# Redesigning a Nanobody Surface for a Bacterial DUF433 Protein

The target is a DUF433 domain-containing protein from bacteria. DUF433 is a family label for a domain whose function had not been established when it was named.

Target sequence: MAARSAAGPSLHDLASLVPEVRTVSSRAVIHSDPEILGGTPVFVGTRVPAQALIDYFEGGHSLVEFLEDFPSVKREQAIAALELAKEALLSGATASR

The binder is a nanobody, a single antibody domain that reaches its target mainly through three loops, CDR1, CDR2 and CDR3. Both chains are numbered sequentially from their first residue.

Starting nanobody sequence: QVQLVEYGGGSVQAGGYLRLSCVASGSIFDLPAMGWYRQAPGKERELVASIKLMGKTNYADSVKGRFTISRDNAKNTVYLQMNSLKPEDTAVYYCAARSMSSRTFNYWGQGTQVTVSS

This is the structural model for those sequences.
């Protein structure tokens, strides 16, 4: 709908619409699609499992090595996934007490 | 719980060629690096060639230009084409793979003998 009848001030209020679109994409760093690796969670726009990032760290590999080995994953996506994991860990630790 | 099985070893005269293959059981996606090592009698095992999931290769200096490693992820298979073979290439060749959560190559085949006679 947004801005279909907009003439003048409504177009500037469409700036508030644009931020809402980004909210959907920011939480879609990782997604599951049955057609991609049987539904395994992957980085959006790739066939790379989110778990691969964690496995690399468990194996003693760096973020740089991960990005070199999986170039379809953008650095921003990997950082966003790490932030999600961090929040889950910190929330889970406080919640389980 | 990945098993690696090598095929294609044998005897050949110097200047000849052989193609080794290694079939992996289990998910190939969990093997970001695969490769070939070799061990001649009385020598330490050495890396011959490796290939990453996305196709990046690495070769020992002694085989560059003569050996080619390739990977067919759909068949869970890695190949080593060995051209212009020399007696110095005589060794047991081992397929190896590295899982994502391992620092080094942690899966090994039983090995296949390659003998190059002069």
């Amino acid at each position: 709908m947004a801005a279909r009848s907009a003439a003048g001030p409504s177009l500037h209020d469409l700036a508030s619409l644009v931020p809402e679109v980004r909210t959907v994409s920011s939480r879609a760093v990782i997604h599951s699609d049955p057609e991609i690796l049987g539904g395994t969670p992957v980085f959006v726009g790739t066939r790379v499992p989110a778990q691969a990032l964690i496995d690399y760290f468990e194996g003693g590999h760096s973020l740089v090595e991960f990005l070199e080995d999986f170039p379809s994953v953008k650095r921003e996506q990997a950082i966003a996934a790490l932030e999600l994991a961090k929040e889950a860990l910190l929330s889970g630790a406080t919640a389980s007490r | 719980q990945v098993q690696l099985v090598e095929y294609g070893g044998g005897s050949v005269q110097a200047g000849g060629y052989l193609r080794l293959s290694c079939v992996a059981s289990g998910s190939i996606f969990d093997l970001p690096a695969m490769g070939w090592y070799r061990q001649a009698p009385g020598k330490e095992r050495e890396l011959v060639a490796s290939i990453k999931l996305m196709g990046k290769t690495n070769y020992a200096d002694s085989v560059k230009g003569r050996f080619t490693i390739s990977r067919d992820n759909a068949k869970n298979t890695v190949y080593l084409q060995m051209n212009s073979l020399k007696p110095e290439d005589t060794a047991v060749y081992y397929c190896a793979a590295r899982s994502m959560s391992s620092r080094t190559f942690n899966y090994w085949g039983q090995g296949t003998q390659v003998t190059v006679s002069s």

Everything here is computed: the structures are models, and each verdict on binding is a prediction drawn from a modelled interface, not a laboratory measurement.

The modelled site on the target combines helices and loops. Its helices offer the acids D55, E58, E65, E68 and D69, along with A52, Y56 and G59. Its loops add L37, P49, G60, H61, F70 and P71. So the surface is strongly acidic in places, with greasy and aromatic patches in between. Each mutant below was compared with the parent, meaning the best design up to that point.

## F29V and S101T

This mutant changed F to V at position 29, in CDR1, and S to T at position 101, in CDR3. In the parent, the binder's F29 rested against the target's P49, and S101 sat against D55.

So here's the deal with this double mutant: it was predicted to bind the target worse, and the parent stayed as it was. The model could not place V29 or T101 with confidence. V is smaller than F and lacks its aromatic ring, which may have weakened the contact with P49, but the two mutations were never separated.

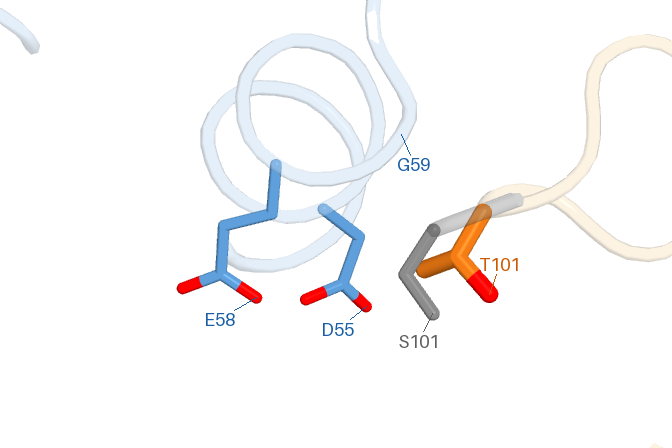
S101T, with the old side chain in gray, the new one in orange and the target's D55, E58 and G59 in blue. Dashes in these pictures mark polar contacts in a single prediction; the description keeps to bonds found in a majority of the models.

## R98V and S101K

Both mutations were in CDR3: R to V at position 98 and S to K at position 101. The parent's R98 hydrogen-bonded to the target's H61 and lay against it, while S101 touched D55.

For R98V with S101K, the predicted direction of binding was downward, and the parent was kept. Neither new side chain was placed confidently. V cannot form the side-chain hydrogen bond that R made, a likely part of the loss. K at 101 might have been expected to suit the nearby acids, but this pairing cannot show whether it did.

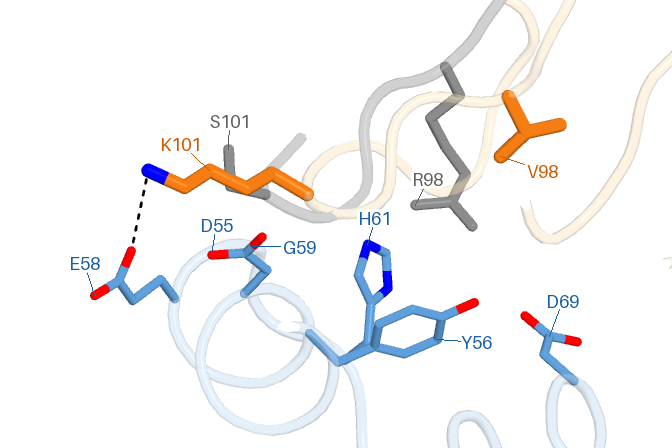
S101K and R98V, with the target's D55, Y56, E58, G59, H61 and D69.

## S102A

Here S became A at position 102, in CDR3. The parent's S102 met the target's H61 through a backbone hydrogen bond, which does not depend on the side chain.

S102A was predicted to make the binder more potent than the parent, so it was carried forward. A102 kept the backbone bond to H61. Elsewhere, the binder's K52 and R98 each gained a salt bridge with the target's E65. The serine hydroxyl was apparently dispensable, though the contacts don't show why its removal should bring those new bridges.

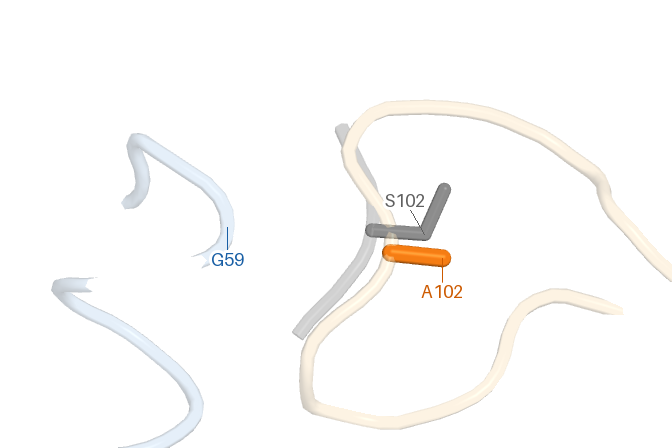
S102A, with the target's G59.

## M54E

This mutation replaced M with E at position 54, in CDR2. In the new parent, M54 packed against the target's D69 and P71.

Predicted engagement of the target by the M54E mutant waned, and the parent was retained. E54 still touched P71 but no longer D69, and the salt bridges from the binder's K52 and R98 to E65 disappeared. The likely reason is charge: a negative side chain was placed beside an already acidic surface.

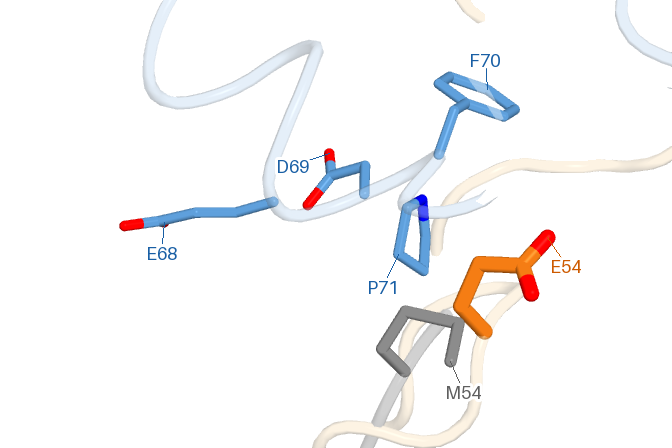
M54E, with the target's E68, D69, F70 and P71.

## R98Y

Position 98 changed again, this time alone, from R to Y. The parent's R98 hydrogen-bonded to the target's H61, packed against it and formed a salt bridge with E65.

So here's the deal with R98Y: it was predicted to bind the target much worse. The parent was unchanged. Y98 had no reliable position in the model. Y is aromatic and polar, but it lacks the positive charge needed to pair with E65, which probably accounts for some of the large drop.

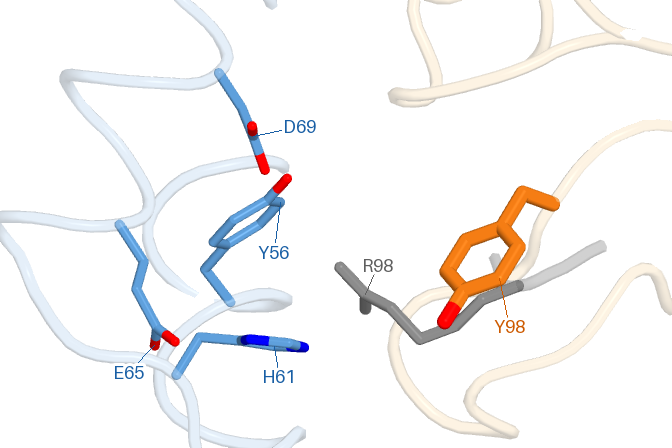
R98Y, with the target's Y56, H61, E65 and D69.

## R98G and S101P

This CDR3 mutant combined R to G at position 98 with S to P at position 101. It put at stake R98's contacts with the target's H61 and E65, and S101's contact with D55.

For R98G with S101P, predicted binding moved sharply downward, leaving the parent in place. Neither replacement was positioned with confidence. G has no side chain with which to replace R's charge or hydrogen bond, a plausible contributor, but the share owed to P101 is unknown.

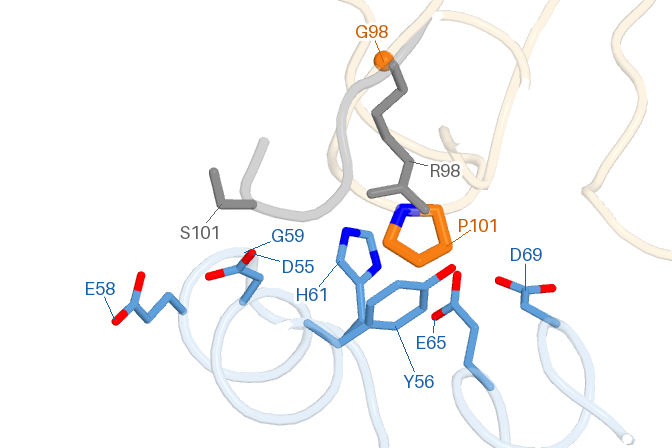
S101P and R98G, laid onto the earlier design's pose, with the target's D55, Y56, E58, G59, H61, E65 and D69.

## L53I and S101R

Two loops changed together: L to I at position 53, in CDR2, and S to R at position 101, in CDR3. The parent's L53 packed against the target's F70, and S101 against D55.

The L53I and S101R pair was predicted to make the binder more potent than the parent, and both mutations were carried forward. I53 now lay against D69. R101 kept the contact with D55 and added salt bridges to D55 and E58. Matching a positive side chain to two acids is the likeliest source of the gain, though the contribution of I53 was not isolated.

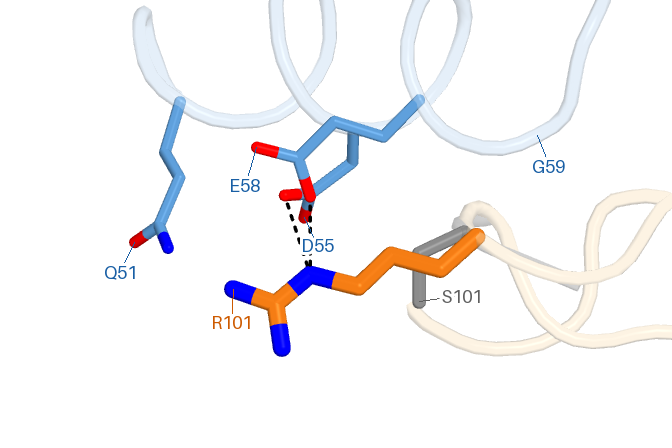
S101R, with the target's Q51, D55, E58 and G59.

## R101G and R103S

Both mutations removed arginines from CDR3: R to G at position 101 and R to S at position 103. In the parent, R101 held D55 and E58 through salt bridges, whereas R103 made only marginal contact with the target's G59 and H61.

Engagement of the target by this double mutant was predicted to wane, so the parent stood. G101 was left with faint contacts to D55, E58 and G59, and S103 remained at the edge of G59 and H61. F29 regained its contact with P49, but that did not offset the decline. The lost charge at 101 fits the result, although R103S may also have mattered.

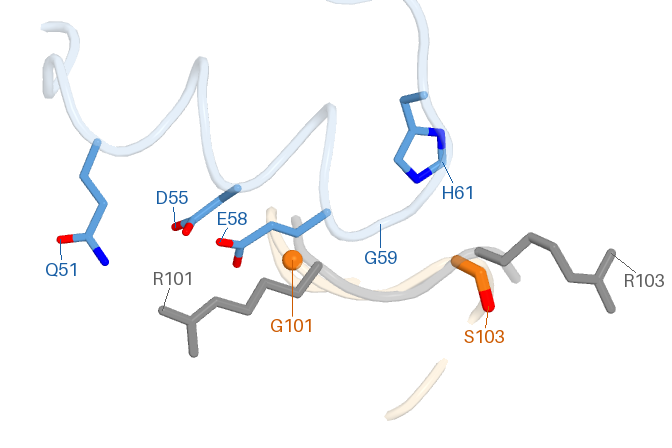
R101G and R103S, with the target's Q51, D55, E58, G59 and H61.

## R101I

Now position 101 changed by itself, from R to I. The residue at stake was again the arginine bridging to the target's D55 and E58.

So here's the deal with R101I: it was predicted to bind the target far worse, and the parent was kept. I101 could not be placed confidently. I is greasy and uncharged, so it cannot form salt bridges with the acids that R101 had engaged.

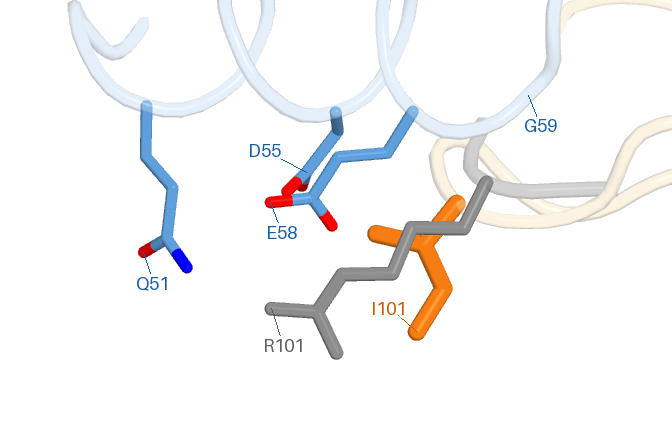
R101I, laid onto the earlier design's pose, with the target's Q51, D55, E58 and G59.

## I53P and R103N

This mutant paired I to P at position 53, in CDR2, with R to N at position 103, in CDR3. The parent's I53 packed against the target's D69, and R103 grazed G59 and H61.

For I53P with R103N, the predicted direction was downward, and neither mutation was kept. P53 still met D69 and N103 still grazed the same two residues, but the neighboring M54 lost its contact with D69. That loss may have contributed, but the contacts do not assign blame to either mutation.

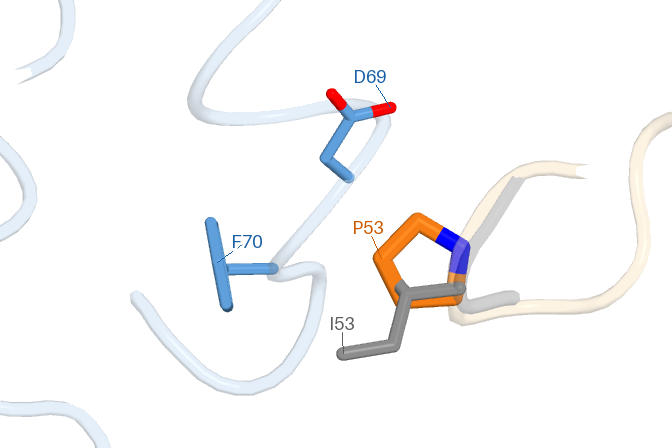
I53P, with the target's D69 and F70.

## D30S

At position 30, in CDR1, D became S. The parent's D30 had no steady contact with the target.

D30S was predicted to make the binder more potent than the parent, and it was carried forward. S30 made no steady contact either. Instead, F29 regained P49 and I53 gained F70. Removing a negative charge may have eased long-range repulsion from the acidic target, but the contacts alone do not prove it.

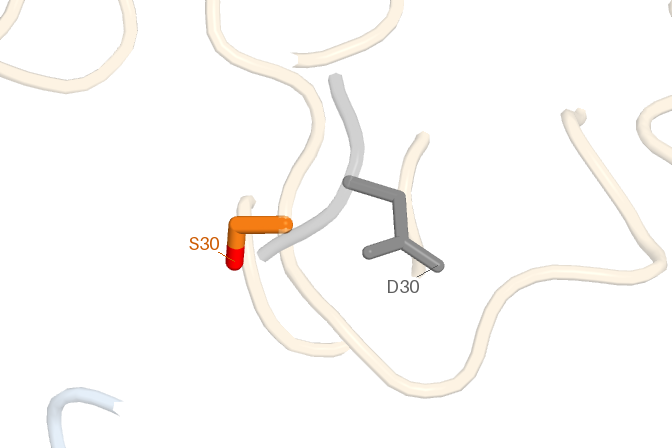
D30S, with the old binder laid onto the new pose and no target residue close enough to be drawn.

## M100F

In CDR3, M became F at position 100. The parent's M100 was in contact with the target's A52, Y56 and F70.

Engagement of the target by M100F was predicted to wane, and the parent was retained. F100 kept all three contacts and added D55. The contact list therefore does not explain the decline; it shows only that more neighbors did not mean better predicted binding.

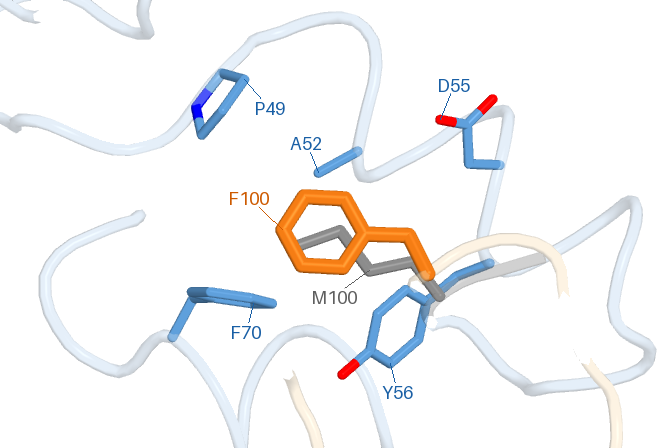
M100F, with the target's P49, A52, D55, Y56 and F70.

## R98L and R103H

Two CDR3 arginines changed: R to L at position 98 and R to H at position 103. The parent's R98 hydrogen-bonded to and packed against the target's H61, while R103 only skimmed G59, G60 and H61.

So here's the deal with R98L plus R103H: the pair was predicted to bind the target far worse, and the parent remained. H103 gained a side-chain hydrogen bond to the backbone of G59 and packed against G59 and G60, but L98 had no steady contact. L cannot replace R's hydrogen bond, which probably outweighed the gains at 103.

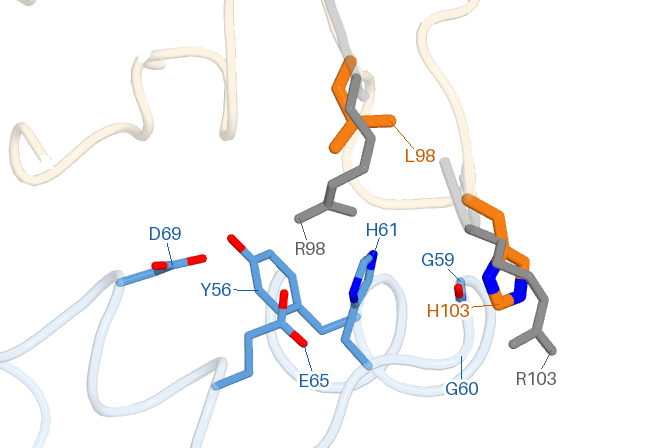
R103H and R98L, with the target's Y56, G59, G60, H61, E65 and D69.

## K52R

This CDR2 mutation exchanged one positive residue for another, K to R at position 52. The parent's K52 formed salt bridges with the target's E65 and D69.

For K52R, the predicted direction was flat: binding was about the same, and the parent kept its K. R52 bridged E68 and D69, packed against E65 and hydrogen-bonded to E65's backbone through its side chain. Both residues carry the positive charge this acidic patch appears to favor, which may explain the tie.

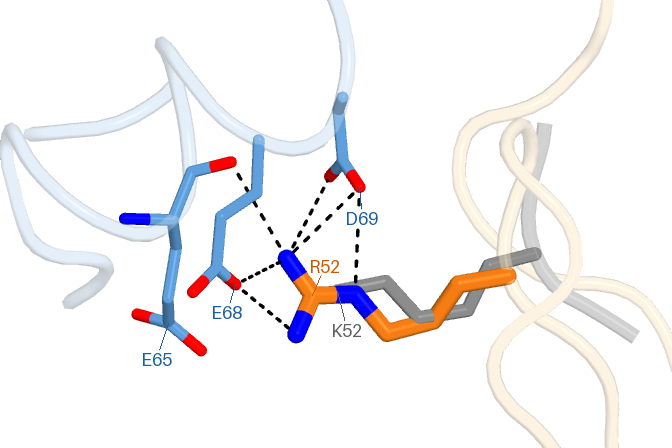
K52R, with the target's E65, E68 and D69.

## I53N

Position 53, in CDR2, changed alone, from I to N. The parent's I53 packed against the target's D69 and F70.

I53N was predicted to leave the binder less potent than the parent, which stayed in place. N53's side chain hydrogen-bonded to the backbone of D69, but the contact with F70 was gone. Exchanging a greasy side chain for a polar one probably cost more beside that aromatic residue than the new bond returned.

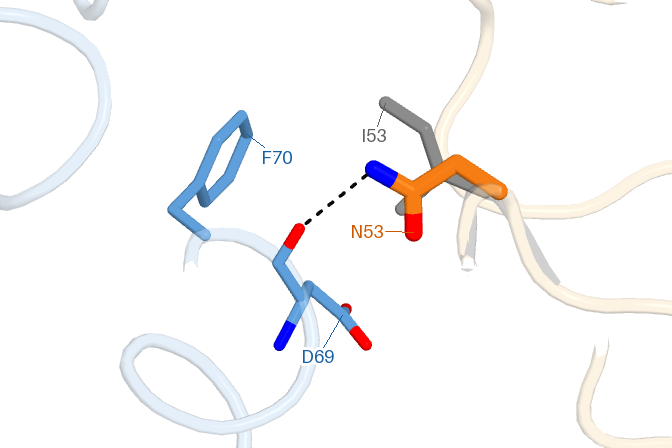
I53N, with the target's D69 and F70.

## F29Y and R98D

The mutant combined F to Y at position 29, in CDR1, with R to D at position 98, in CDR3. The parent's F29 packed against the target's L37 and P49, and R98 bonded to and packed against H61.

Engagement of the target by this double mutant was predicted to wane severely, and the parent was unchanged. Neither Y29 nor D98 was placed with confidence. Reversing the charge at 98 near an acidic surface is a likely cause, while the effect of Y29 remains unresolved.

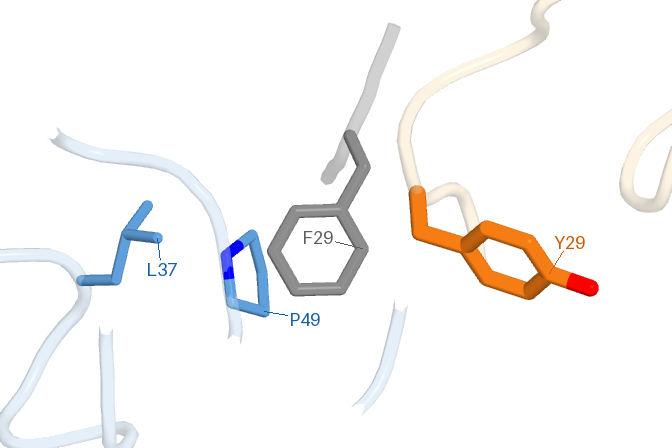
F29Y, laid onto the earlier design's pose, with the target's L37 and P49.

## The final design

The best design carried D30S, L53I, S101R and S102A. It was predicted to bind far better than the starting nanobody, with moderate confidence in the modelled interface.

Final nanobody sequence: QVQLVEYGGGSVQAGGYLRLSCVASGSIFSLPAMGWYRQAPGKERELVASIKIMGKTNYADSVKGRFTISRDNAKNTVYLQMNSLKPEDTAVYYCAARSMRARTFNYWGQGTQVTVSS

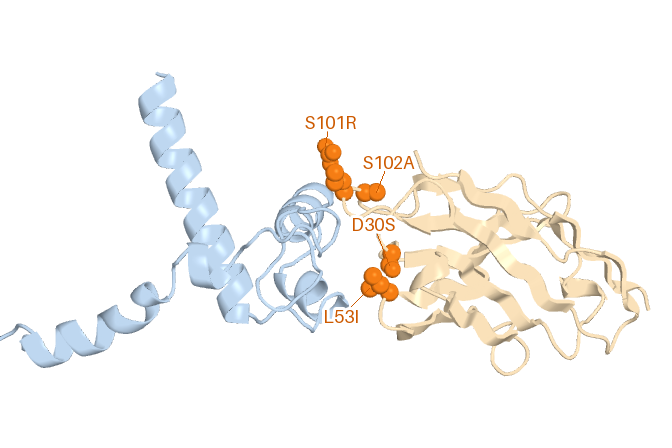
The whole final complex, with the target in pale blue, the binder in pale orange and the side chains that differ from the start as orange spheres.

## What this target wants from a binder

The predictions favor positive charge facing the target's acids. At position 52, K and R served about equally well near E65 and D69. At 101, R reached D55 and E58, and replacing it with I alone was costly. K at 101 remains an open question, because it was tried only alongside the loss of R98.

R98 looks hardest to replace. Y alone caused a large predicted drop, and V, G, L and D also fared poorly, though each arrived with another mutation. An arginine that can bond to H61 is the choice the predictions support.

Between the charges, the site favors greasy side chains: I at 53 over N, and M at 54 over E. At 100, M was preferred even to the larger, aromatic F. F29 sits well against L37 and P49, but its replacements were never tested alone. At 102, A suffices because the backbone makes the bond to H61.

The main thing to avoid is added negative charge near this acidic surface. M54E fared worse and D30S better, both as single mutations. New contacts are also no guarantee: M100F and I53N each gained one and still ranked below their parent.